A binder for this site had to solve a problem of mixed chemistry: covering a largely helical surface rich in leucine and other nonpolar side chains while also accommodating the arginines and aspartates among them. The target was a DNA-binding transcriptional regulator of the IscR family from Demequina lutea.

Target sequence: MDALTAPTHRDALRVAALAGDDGVTAGSLSSELKATRAHMLNVLNELETQGFVKGTPAKGRRRPGVGTVYRIQLAKVYAALDELRAWLTGEGEPVSPARETRQTQKGDLS

The starting design was a helical minibinder of 77 residues: SEEEEIAKMRRYLREVLDEMEELLRRIRSDKVKEILERIKRLKKLVREAGSLKEMAALFIDVTSFFYSIGRFALENS

Every structure and binding outcome described here came from computational prediction, and none was measured. Each mutant was made from, and compared with, the best binder up to that point, called the parent.

The first mutant, I60Y in the binder's third helix, scored below the starting design. Neither could be placed on the target with confidence, so there were no reliable contacts to show why an aromatic ring did worse than isoleucine.

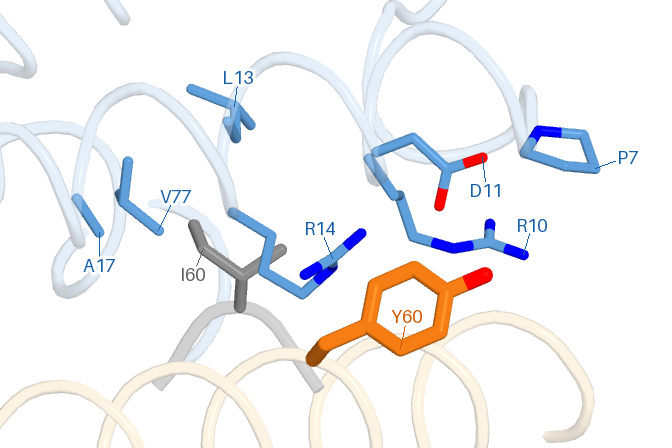
I60Y near target R10, L13, R14, A17 and V77, with the old side chain gray, the new one orange and target residues blue. Dashes in these pictures mark polar contacts in a single prediction; the discussion ignores those that don't recur across predictions.

At the next position along, D61Y lowered the predicted affinity. It exchanged a small acid for a bulky neutral ring, but the binding mode remained uncertain, and size could not be separated from charge.

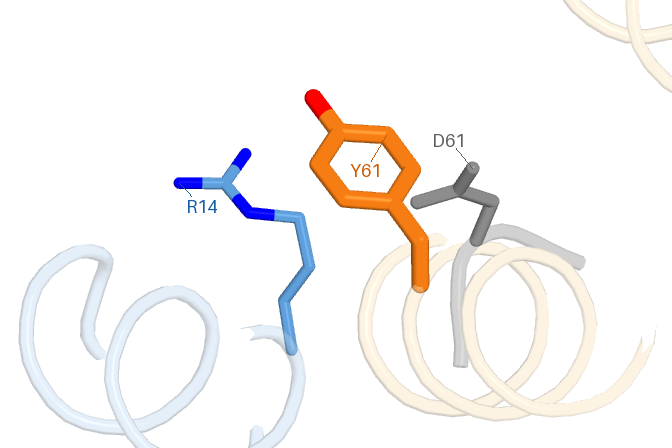
D61Y beside target R14.

D61Q was also predicted to bind worse than the parent, again without a trustworthy placement. Since two quite different neutral residues had both fallen short, a reasonable inference was that the aspartate's negative charge was useful against this arginine-rich site.

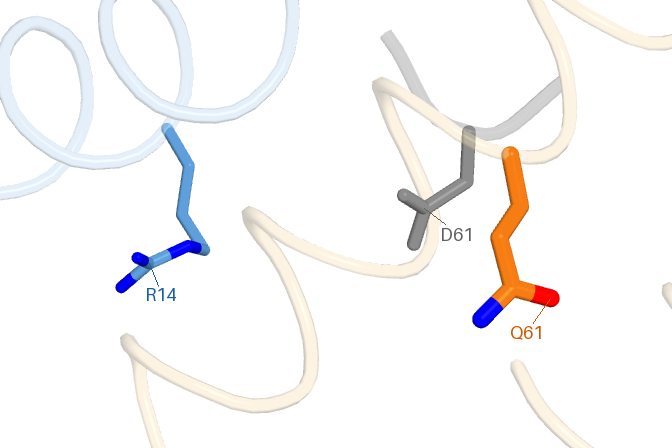
D61Q beside target R14.

The double mutant carrying M9W in the first helix and Y67H in the third scored below the parent. One side chain grew and the other became smaller and more polar. With the complex still ill-defined, neither could be singled out as the cause.

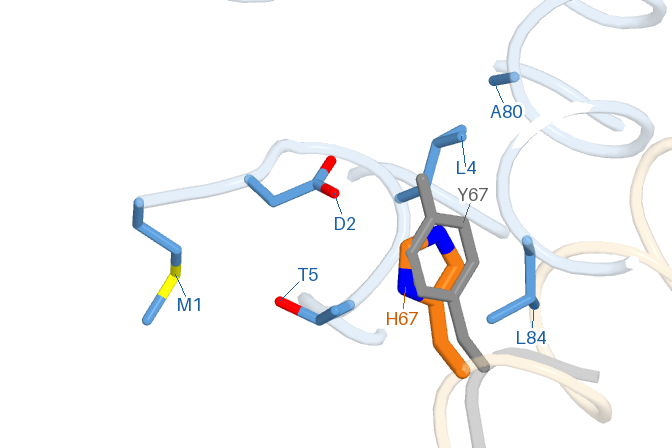
Y67H with target D2, L4, T5 and L84.

Pairing L13Y in the first helix with I60K gave a lower predicted affinity. Aliphatic side chains gave way to a phenol and a positive charge, but no dependable interface emerged to explain the loss, and the starting design remained the parent.

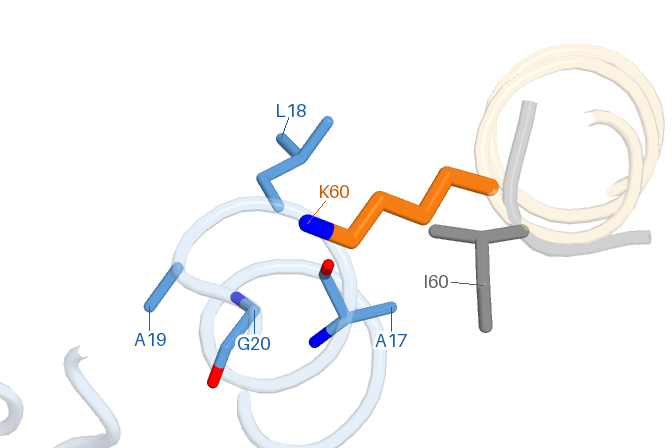
I60K near target A17, L18, A19 and G20, with the old binder laid onto the new pose.

L74K, near the end of the third helix, was predicted to bind better and was carried forward. The binder now took up a definite position, in which its K74 lay against target W87 and hydrogen-bonded to that residue's backbone. Lysine can rest its methylene groups on an indole while its amine reaches a carbonyl. Leucine offers only the nonpolar half of that arrangement, which may explain the gain.

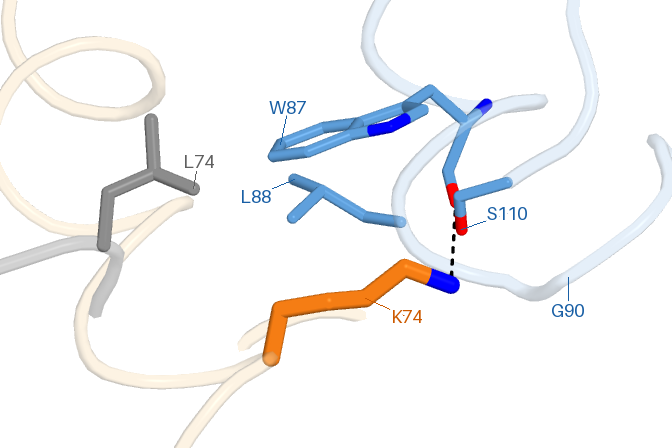
L74K near target W87, L88 and G90, with the old binder superimposed on the new pose.

Y12W, in the first helix, scored far below this new parent. The tyrosine had packed against target Y78, L81, D82 and R85, with hydrogen bonds to both the side chain and the backbone of D82. With tryptophan, the binder could no longer be placed reliably. The larger ring, lacking the hydroxyl, probably could not reproduce that combination of fit and polar bonding.

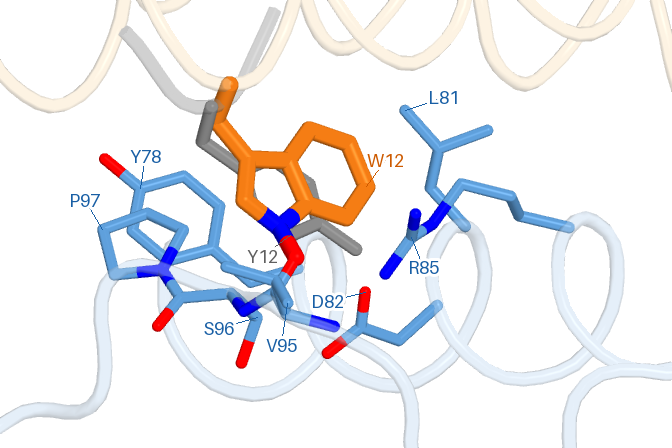
Y12W among target Y78, L81, D82 and R85.

With I60V, the predicted affinity was far higher, and the mutation joined L74K in the parent. Isoleucine had touched target L13, R14, I72 and V77, whereas valine sat against R10, L13 and R14. Binder A57 also came away from target R14, and binder F59 from target V77. The gain therefore did not seem to come from more extensive contact. Removing one carbon may have let the helix seat more comfortably, consistent with the earlier results for larger residues here.

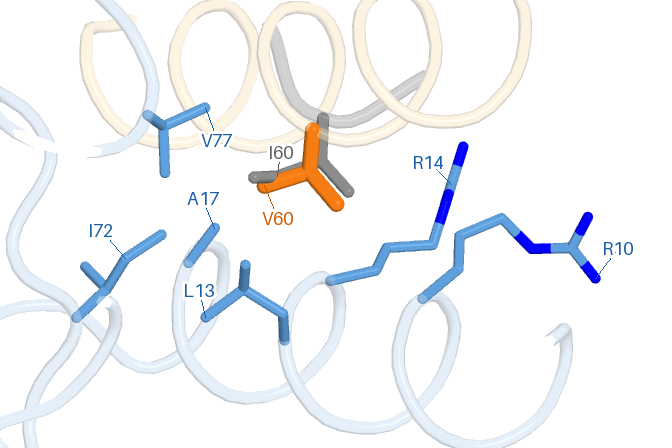
I60V with target R10, L13, R14, I72 and V77.

The mutant combining R11K and E19A in the first helix was predicted to bind far worse. Binder position 11 made no persistent contact with either side chain, but E19 had formed a salt bridge with target R85 that alanine could not. The bridge from binder E15 to R85 went too, as did the packing of binder F66 on target L88. Losing the acid was the likelier cause, although it was never tested alone.

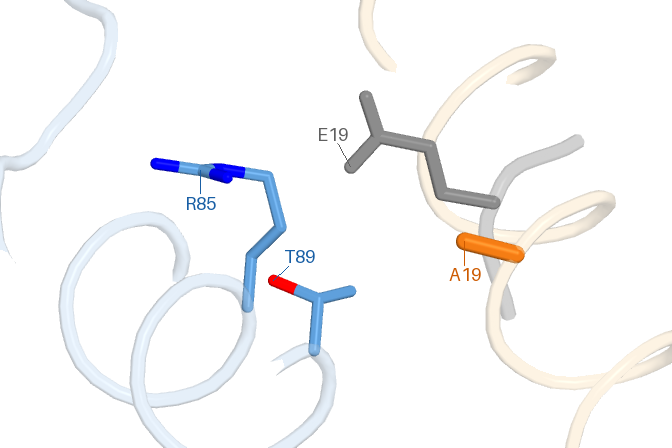
E19A near target R85 and T89.

Y67V left the predicted affinity far lower than the parent's. From the third helix, the tyrosine had spanned target L4, T5 and L84, while valine reached only T5. Binder A57 regained its contact with target R14, without making up the difference. The ring's length appeared necessary to engage the target's N-terminal segment and its L84 helix together.

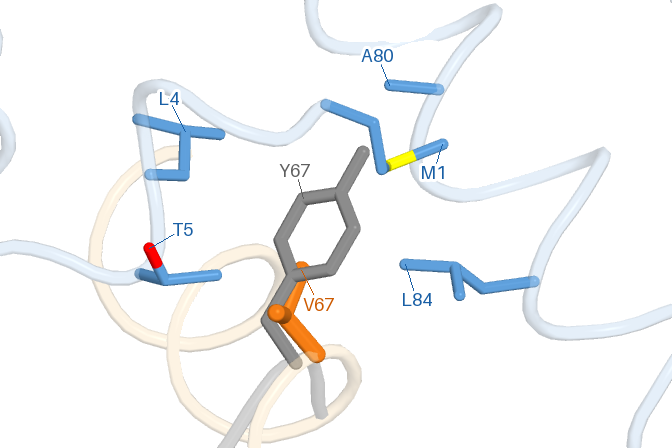
Y67V with target L4, T5 and L84.

Together, R11H and R71M scored below the parent. Neither arginine had held a steady contact, and nor did the histidine, but M71 in the third helix lay against target T5. Binder E19, T63 and F66 gained packing on target T89, A80 and R85 respectively, while binder E15 lost its salt bridge to R85. These mixed changes did not clearly explain the decline or assign it to either mutation.

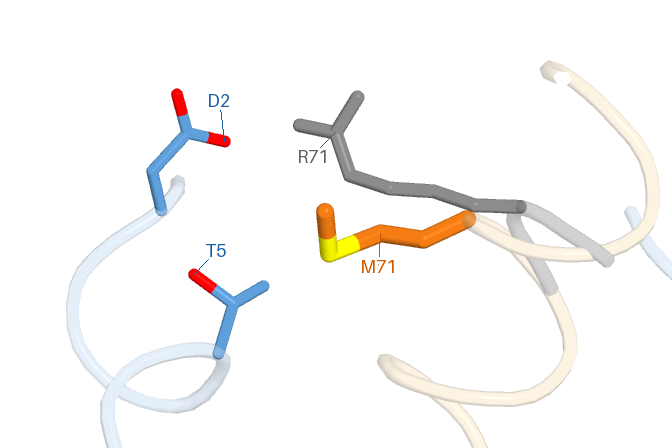
R71M near target D2 and T5.

V16A, in the first helix, was predicted to bind worse. Alanine still touched target R85, as valine had, but binder F66 now met that arginine and binder E15 no longer paired with it. Valine's extra bulk may have supported the long arginine side chain better than a lone methyl group could.

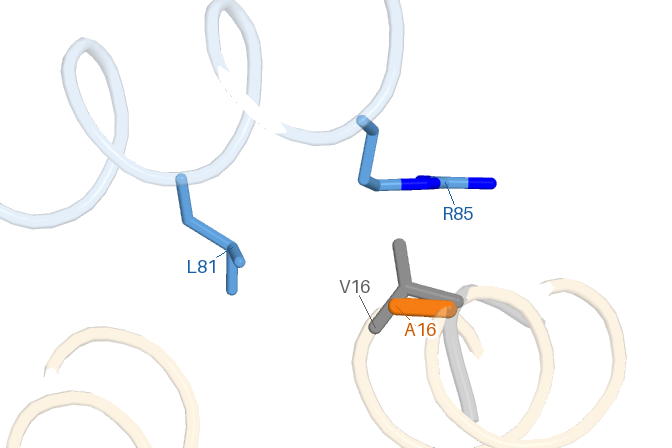
V16A beside target L81 and R85.

F66V left the predicted affinity about unchanged and was not kept. The phenylalanine, in the third helix, had covered target L81, L84 and L88, and valine retained L81 and L84. Binder L23 picked up target L88, and binder V16 met target L81 as binder V62 left it. Neighboring nonpolar residues seemed able to share out this leucine patch, making the ring dispensable.

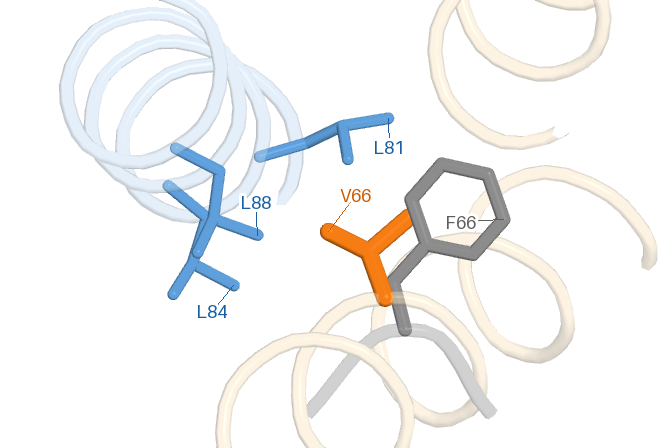
F66V against target L81, L84 and L88.

One turn back along the helix, V62I scored far below the parent. Valine had rested on target L81, but isoleucine made no lasting contact, and binder T63 and F66 lost their packing on target L4 and L88 respectively. The previous mutant had given up the same V62 contact harmlessly, so a more plausible reading was that the added carbon disturbed how the helix sat.

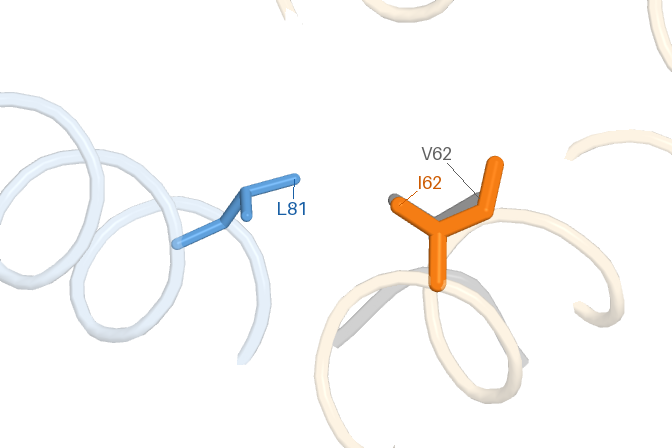
V62I beside target L81.

For E15N, in the first helix, the predicted affinity was far lower. Glutamate had formed a salt bridge with target R85, whereas the shorter, neutral asparagine found no stable partner. Elsewhere, binder A57 touched target R14, and binder R38 came close to the like charge of target R10. This mutant alone could not distinguish among the lost bridge, that repulsion and asparagine's poor helix propensity.

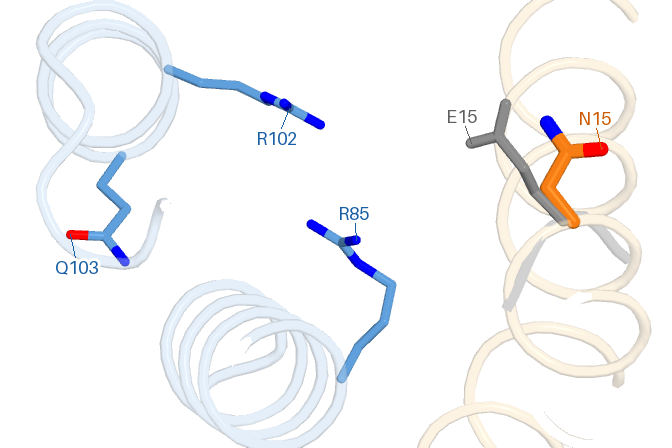
E15N with target R85, R102 and Q103.

E22A and F59L, made together, scored above the parent, and both were carried forward. Position 22, in the first helix, had no steady contact before or after. In the third helix, F59 had packed against target L74, Y78 and L81, while L59 lay on V77 and Y78. Binder V16, A57 and T63 gained contacts with target L81, R14 and V77 respectively, as binder V62 left L81 and binder F66 left L88. The repacking suggested a better fit for the smaller leucine, but alanine might also have stabilized its helix, so the credit belonged to the pair.

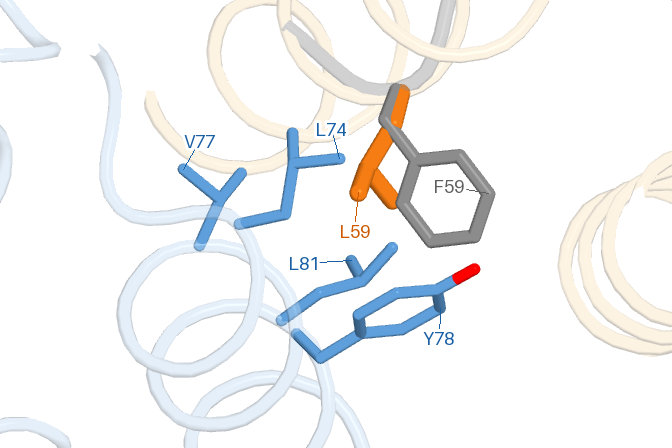
F59L among target L74, V77, Y78 and L81, with the old binder laid onto the new pose.

R26G with I27Y, where the first helix ran into a loop, was predicted to bind worse than the updated parent. Neither position engaged the target in either design. Binder F66 recovered target L88, but binder K74 lost its hydrogen bond to the backbone of target W87. The effect was presumably indirect, perhaps through a loosened helix end or altered packing within the binder.

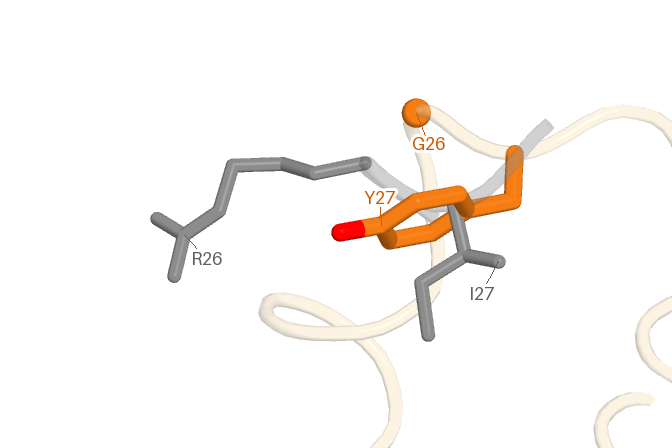
R26G and I27Y, with the old binder overlaid on the new pose and no target residue near enough to draw.

K53N, early in the third helix, scored about level with the parent and was not adopted. Asparagine kept the contact that lysine had made with target L18 and added a hydrogen bond to its backbone. Such a bond may do little more than repay the cost of displacing water.

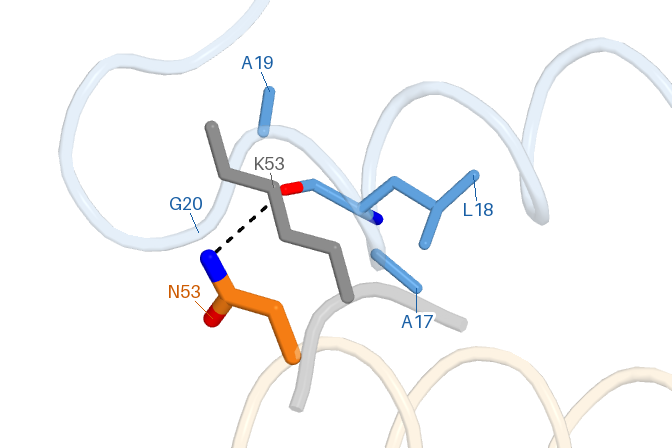
K53N near target A17, L18, A19 and G20.

The charge reversal E15K was predicted to bind about as well as the parent, which kept its glutamate. The salt bridge with target R85 gave way to a close approach of like charges, at no evident cost. Although the parent had changed since E15N, this argued against blaming that result on the bridge alone. Glutamate and lysine are both long and comfortable in helices, and those properties may have mattered more than charge.

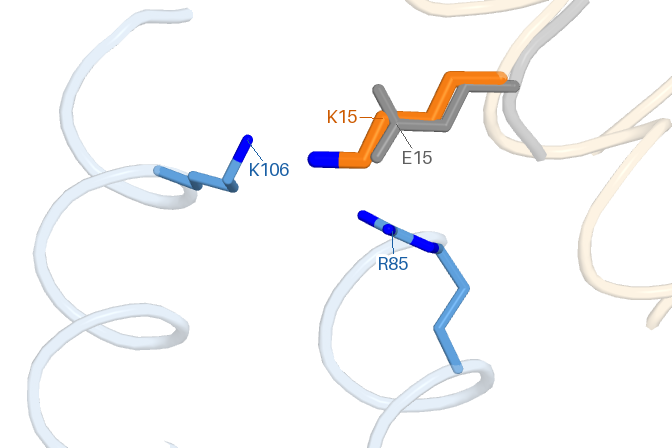
E15K near target R85 and K106.

The best design overall carried E22A, F59L, I60V and L74K. It scored far above the starting design, and its interface was predicted with confidence.

Final sequence: SEEEEIAKMRRYLREVLDEMEALLRRIRSDKVKEILERIKRLKKLVREAGSLKEMAALLVDVTSFFYSIGRFAKENS

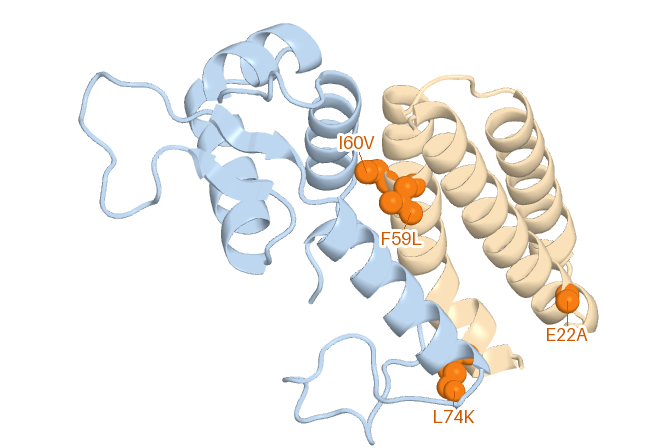
The whole final complex, with the target pale blue, the binder pale orange and the side chains that differ from the start as orange spheres.

The predictions favored a binder that laid its first and third helices across the target, anchored by tyrosines. Binder Y12 packed on target Y78 and L81 and hydrogen-bonded to D82, while binder Y67 covered target L4, T5 and L84 and hydrogen-bonded to D2. Among the nonpolar positions, moderate size was preferred: valine at 60 against target L13 and R14, valine at 16 against L81 and R85, and valine over isoleucine at 62. Leucine at 59 was favored in company with alanine at 22, and position 66 accepted either phenylalanine or valine.

Around that core, the favored design had lysine at 74 to meet target W87 and its backbone, and acids at 19 and 61 to pair with target R85 and R14 respectively. Binder position 15 tolerated a long side chain of either charge, and position 53 took lysine or asparagine. The predictions argued against replacing either tyrosine, adding bulk at 60 or 62, trimming 16 to alanine, neutralizing 61 or putting asparagine at 15. Less directly, since the evidence came from double mutants, they also discouraged removing the acid at 19 or disturbing the end of the first helix.